User: My target is an HNH nuclease domain-containing protein from Eubacteriales, possibly just one domain of it.

Target: MEAEFNYDLEGSTSTILETERIVKIRKPNKKIGDNLKLLYGYRCQICGQLIGEEFGSHIVEAHHIDYFVSSLNNDASNQLIVCPNHHSIIHDTNPVFDRRRLLYIYKNGLEQKLILNQHLYKARR

Starting nanobody: QVQLVETGGGLVQAGGSLRLSCAASGNISGIVRLGWYRQAPGKQRELVAAIYLLGNTYYADSVQGRFTISRDNAKNAVYLQMNSLTPEDTAVYFCNAQKVTLEDILDNDDYWGQGTQVTVSS

Structure prediction before any mutation:
Amino acid sequence: MEAEFNYDLEGSTSTILETERIVKIRKPNKKIGDNLKLLYGYRCQICGQLIGEEFGSHIVEAHHIDYFVSSLNNDASNQLIVCPNHHSIIHDTNPVFDRRRLLYIYKNGLEQKLILNQHLYKARR
Amino acid sequence: QVQLVETGGGLVQAGGSLRLSCAASGNISGIVRLGWYRQAPGKQRELVAAIYLLGNTYYADSVQGRFTISRDNAKNAVYLQMNSLTPEDTAVYFCNAQKVTLEDILDNDDYWGQGTQVTVSS
């Protein structure tokens, strides 16, 4: 629908894992990312902040948790909604996402939980 | 399916106030945004105000400070308090709900009320 900024949520490269799958998946499949943004009201799942609203802007991004998993980028279980600051931190520091506890573990030992979560389930082991 | 029923429209003098109400019923699980749009004759429908599941609100510039959106989760209702009305606010006002399928996050559907006329006379 109109009235929302359409980030390139398809910035994910997960569709490059298989040539045939890449062709079938096609890049404009941003439906899940857009729906997740609505689910979180355009807030970052890591910090809870709503940034840019006063300027008419929705700046959160859909981040793929595991870039090289064979699952499709349509899988909501492999996506988070994050602000640009946390998105950049994750890319710069390459933390591990612990699926059992739903948190990022950074190389310096810091752990960072999601403040908001309505779509991810804890993995069993 | 979601059904939306608006009430509260009518004729009001400039400077006056109206309160629009919208009751949601049916399968309301997964509603992520409730809002009000308006459409004046010959104009495109525009988003006036919205309230998201997590409580943040949006207002169009033209109504900021004059209109207030609120909701009552127990009654599954959303309200638009409209103060300091001007003739430029004359339009059909539509209640809108956006719903996302929570199981897989794949579907996003819009539901609409039938609209209620607001007329502001000078």

Where does the nanobody sit?

Reply: Its CDR3 lies against a target helix, around K31, I32, N35 and L36, while CDR1 meets target L38 and L39. CDR2 covers target Y40, G41, Y42 and neighbouring loops. Numbering is sequential along each chain and follows no antibody scheme. All structures and binding outcomes here are computed predictions, not measurements.

User: Binder V100, in CDR3, rests against target N35. Is V100Y enhancing, neutral or detrimental for affinity?

Reply: Strongly detrimental in the prediction. The mutant has no reliable pose to inspect, but an aromatic ring may be too bulky so close to the helix. V100 stays.

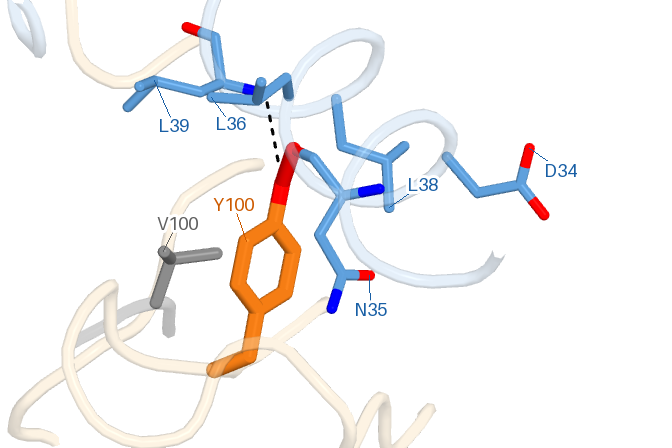
V100Y with target D34, N35, L36, L38 and L39, showing the old side chain in gray, the new in orange and target residues in blue. Only one of the repeated predictions is pictured each time, with dashes for its possible hydrogen bonds; the text counts only contacts that most of the models share.

User: Binder T57, in CDR2, only grazes target E53. Is T57S neutral for binding?

Reply: Yes, it is predicted to be about neutral. The pose shifts, and serine grazes the same residue, so threonine's methyl group probably contributes little. The swap is not kept.

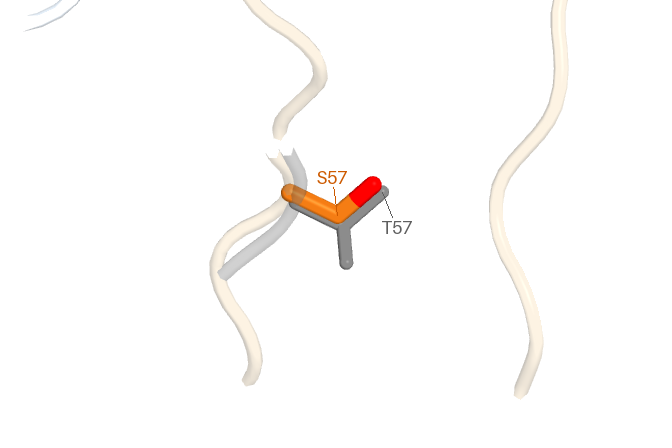
T57S, with no target residue near enough to draw.

User: Binder V32, in CDR1, nestles against target L38 and L39. How does V32P affect the bound state?

Reply: The modelled bound state is destabilised, and its geometry is uncertain. Proline restricts the backbone and removes its NH, which could disturb the fit against the two leucines. V32 stays.

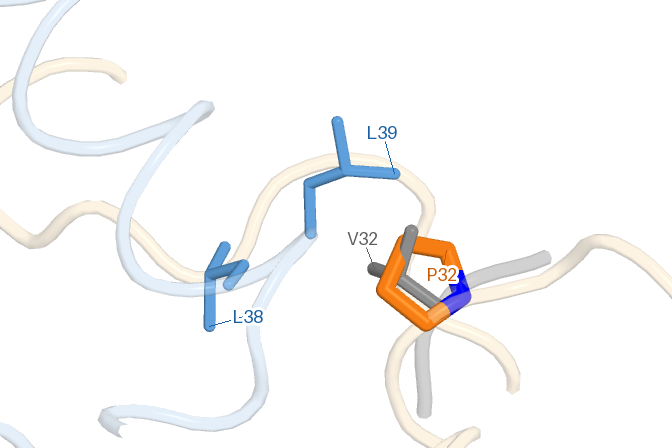
V32P laid onto the parent's pose, with target L38 and L39.

User: Binder L102, in CDR3, brushes target L39. Does L102W retain, exceed or fall short of the parent sequence's binding?

Reply: It is predicted to fall short and is dropped. No dependable pose emerges, and so slight an original contact does not explain the loss.

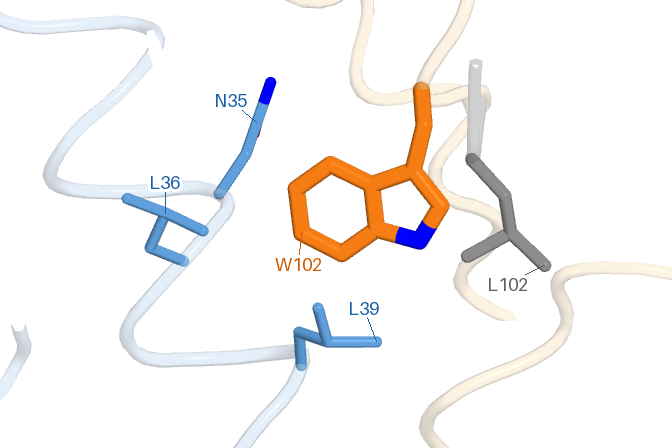
L102W laid onto the parent's pose, with target N35, L36 and L39.

User: Binder N56, in CDR2, hydrogen-bonds to the target's G41 backbone and touches its L50. What affinity change is expected for N56Y?

Reply: A large predicted decrease, so N56 stays. The mutant cannot be placed with confidence. Tyrosine's bulky ring probably cannot present a polar group where the backbone bond needs it.

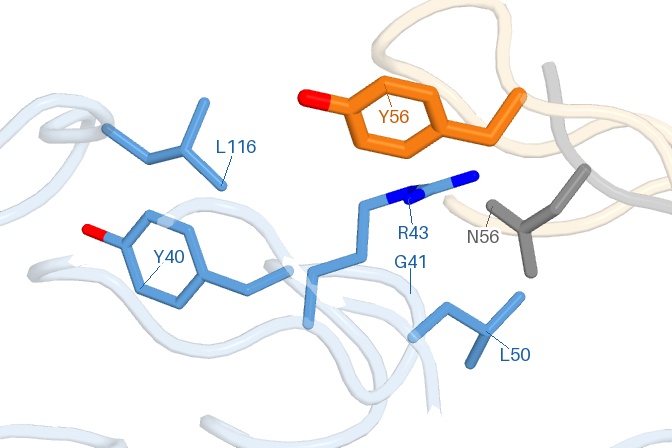
N56Y with target Y40, G41, R43, L50 and L116.

User: Binder L54, in CDR2, lies against target Y40 and L116. Would you classify L54N as enhancing, neutral or detrimental?

Reply: Highly detrimental to predicted affinity, and it is discarded. There is no trustworthy pose, but a polar amide is probably a poor replacement for leucine against these largely hydrophobic side chains.

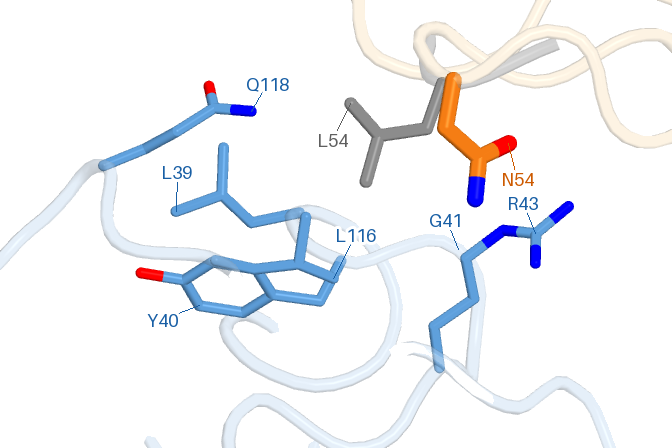
L54N laid onto the parent's pose, with target residues including Y40, L116 and Q118.

User: Back at binder N56, with its contacts to target G41 and L50, is N56Q a neutral change?

Reply: Yes, computed binding is about the same. In a shifted pose, glutamine keeps both contacts and adds a hydrogen bond to target R43, while binder N108 gains contact with target L38. Keeping an amide may be why it is tolerated where tyrosine is not. The extra contacts bring no clear benefit, and the parent sequence stands.

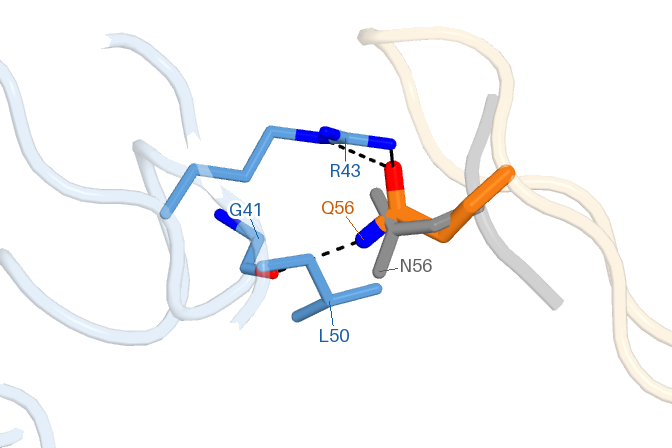
N56Q with target G41, R43 and L50.

User: Binder Y58, in CDR2, just reaches target E53. How would you characterise the impact of Y58F on the bound state?

Reply: Its predicted stability is essentially unaltered. The pose moves, but phenylalanine makes the same glancing contact, suggesting the hydroxyl matters little. Y58 stays.

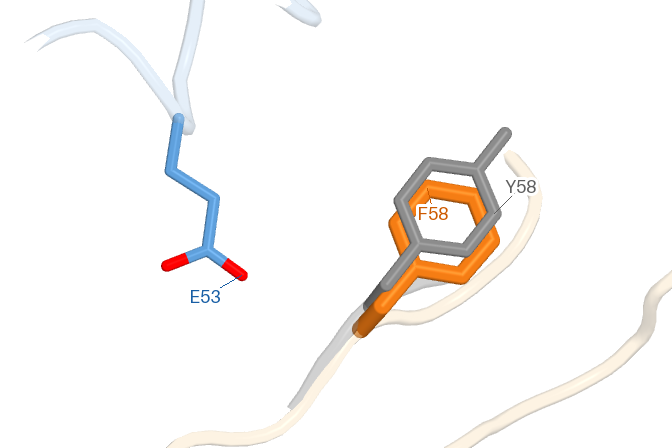
Y58F with target E53.

User: Binder L53, in CDR2, lightly touches target L39 and Q118. Does L53M retain, exceed or fall short of the parent sequence's binding?

Reply: It is predicted to retain it. The pose shifts, with methionine only skimming the same two residues. Another nonpolar chain seems to offer nothing new, and the swap is not carried forward.

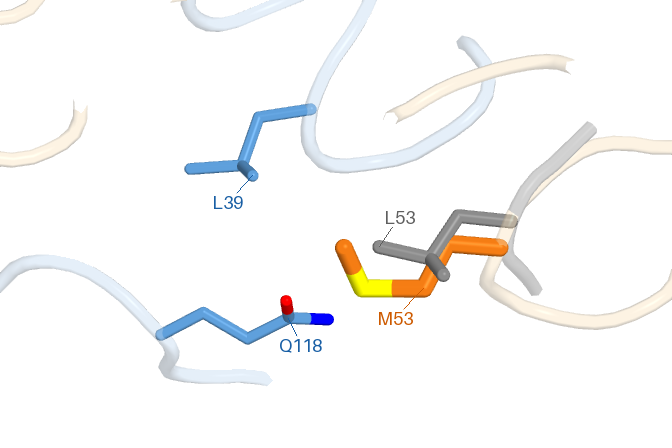
L53M with target L39 and Q118.

User: Binder N108, in CDR3, hydrogen-bonds to target N35. What is the expected affinity change for N108Q?

Reply: A decrease is expected, so N108 stays. The mutant's placement is unreliable, but the extra methylene may put the amide out of position for that bond.

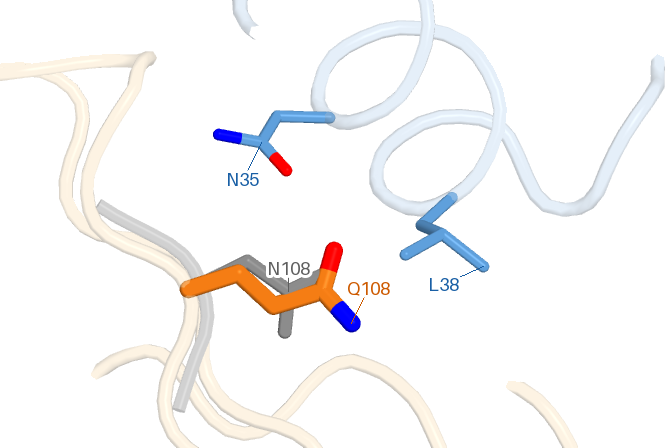
N108Q laid onto the parent's pose, with target N35 and L38.

User: Returning to binder L53 and its faint contacts with target L39 and Q118, is L53R enhancing, neutral or detrimental?

Reply: Enhancing, according to the prediction. The pose shifts and arginine hydrogen-bonds to target Q118. Its long chain ends in hydrogen-bond donors that leucine and methionine lack, which probably suits the glutamine. L53R joins the parent sequence.

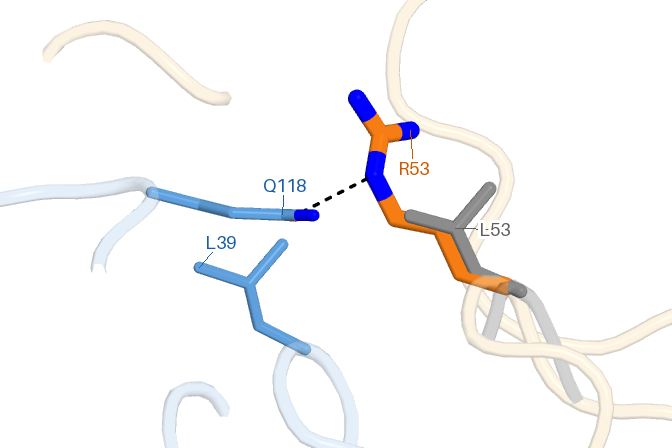
L53R with target L39 and Q118.

User: Binder Q98, in CDR3, makes marginal contact with target L38. Is Q98Y neutral in this new parent sequence?

Reply: No, it is predicted to be severely detrimental and is dropped. No reliable pose is available, and the original contact does not account for a loss this large.

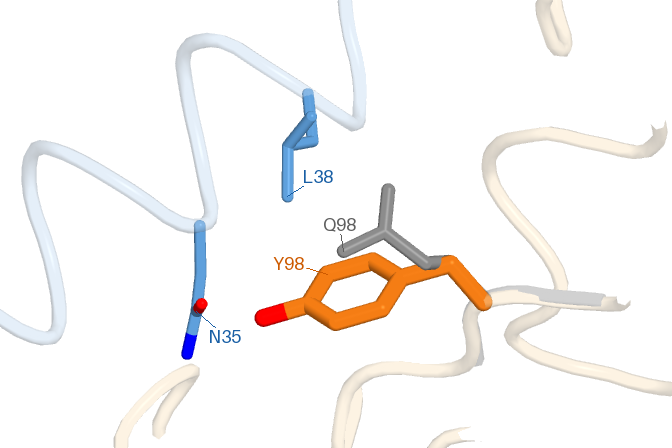
Q98Y laid onto the parent's pose, with target N35 and L38.

User: Binder V32 still sits against target L38 and L39. What does V32T do to the bound state?

Reply: The modelled bound state is greatly destabilised, with no convincing pose. Threonine has nearly valine's shape but exchanges a methyl for a hydroxyl, so the likely cost is putting a polar group against two leucines. V32 stays.

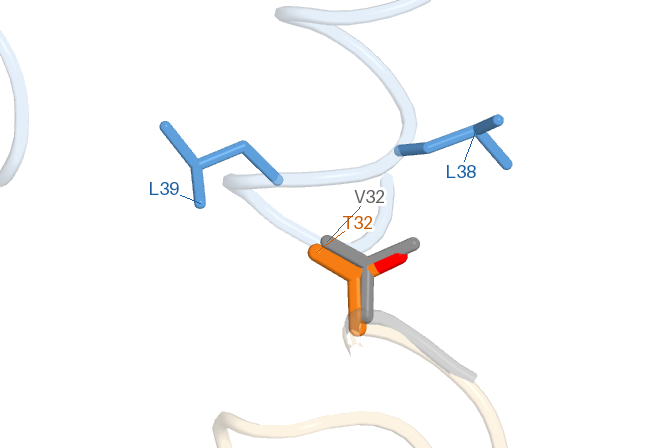
V32T laid onto the parent's pose, with target L38 and L39.

User: Binder I105, in CDR3, contacts target I32, N35, L36 and A76, and its backbone hydrogen-bonds to that N35. Does I105L retain, exceed or fall short of the parent sequence's binding?

Reply: It is predicted to exceed it. In a shifted pose, leucine keeps the backbone bond and the contacts with target N35, L36 and A76, though not I32. Binder L106 loses its own backbone bond to target N35. These contacts do not explain the gain, although leucine's branching may fit the patch more comfortably. I105L is carried forward with L53R.

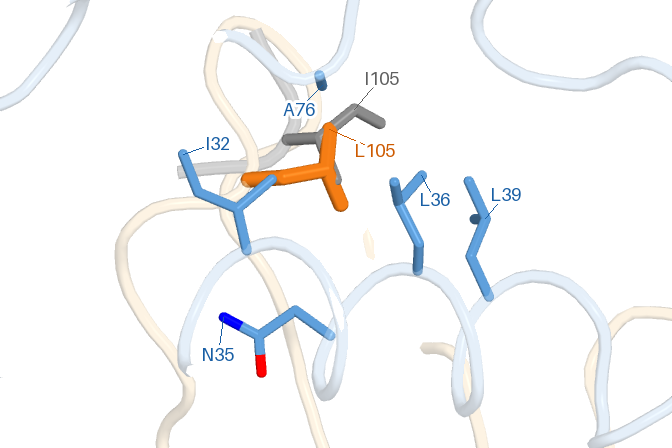
I105L with target I32, N35, L36, L39 and A76.

User: Binder L54 now touches target Y40, L116 and Q118. What affinity change is expected for L54V?

Reply: A predicted increase. The pose shifts, and valine keeps contact with target Y40 and Q118, leaves L116, and forms a backbone hydrogen bond to target R43. Binder R53 and N56 lose their packing against target L39 and L50, respectively. A shorter side chain that is still nonpolar, unlike asparagine, may let the loop settle into that new bond. L54V joins the parent sequence.

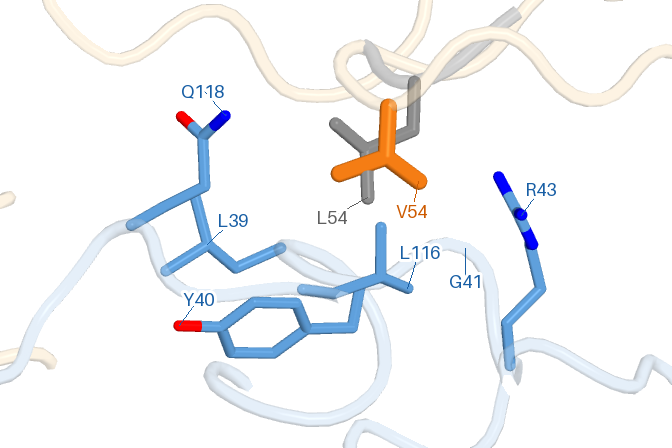
L54V with target residues including Y40, R43, L116 and Q118.

User: Binder N108 still hydrogen-bonds to target N35. Is N108R enhancing, neutral or detrimental?

Reply: About neutral for predicted affinity. Arginine keeps that bond, adds one to the target's D34 backbone and leans on its L38. Binder Y52 also gains contact with target L38, while binder Y58 loses target E53. Arginine's reach and flexibility may preserve a bond that glutamine cannot, but the gains and losses seem to cancel. The swap is not kept.

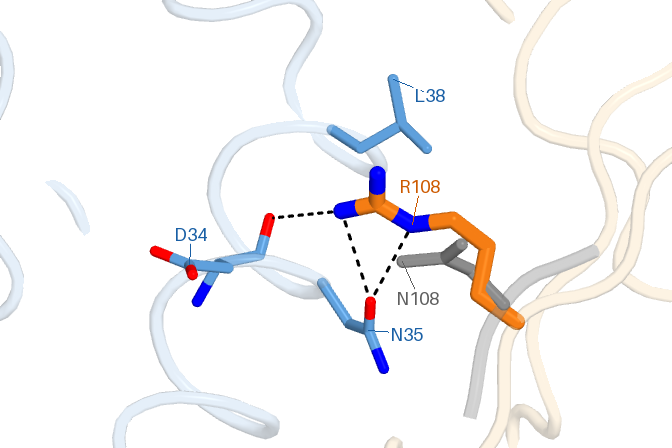
N108R with target D34, N35 and L38.

User: Which design is best overall?

Reply: The L53R/L54V/I105L mutant. Its predicted binding is far better than the starting nanobody's, and its interface is modelled with moderate confidence.

Final sequence: QVQLVETGGGLVQAGGSLRLSCAASGNISGIVRLGWYRQAPGKQRELVAAIYRVGNTYYADSVQGRFTISRDNAKNAVYLQMNSLTPEDTAVYFCNAQKVTLEDLLDNDDYWGQGTQVTVSS

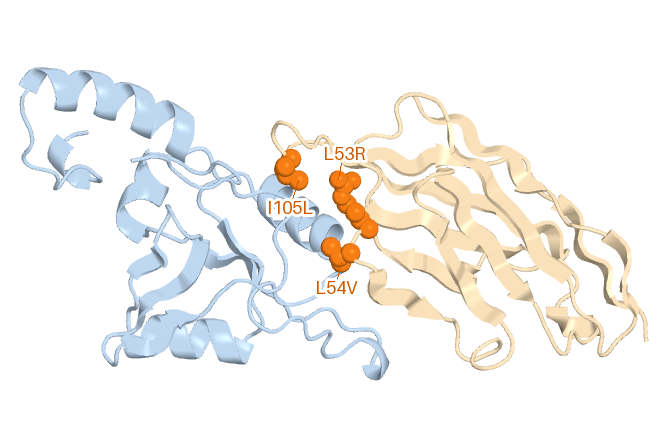
The whole final complex, with the target pale blue, the binder pale orange and the side chains of L53R/L54V/I105L as orange spheres.

User: What does this target want from a binder?

Reply: The predictions favor compact hydrophobic side chains flanked by well-placed hydrogen bonds. Along the helix, they favor binder V32 against target L38 and L39, and binder L105 against target L36 and A76. In the final model, binder L105 and L106 both touch target I32. Target N35 is a hub, contacting binder V100 and hydrogen-bonding with binder N108 and the backbones of L105 and D107.

In CDR2, they favor a long hydrogen-bond donor, R53, for target Q118, and a small nonpolar residue, V54, for target Y40, with its backbone bonded to target R43. Binder position 56 suits an amide, asparagine or glutamine, that can reach the target's G41 backbone. Binder Y52 covers target G41 and Y42, though no swap tests it, and conservative swaps at binder 57 and 58 make little difference.

In the binder, the predictions argue against polar replacements at 32 and 54, proline at 32, glutamine at 108, and large aromatics at 56, 98, 100 and 102. Extra contacts alone are no assurance of better predicted binding.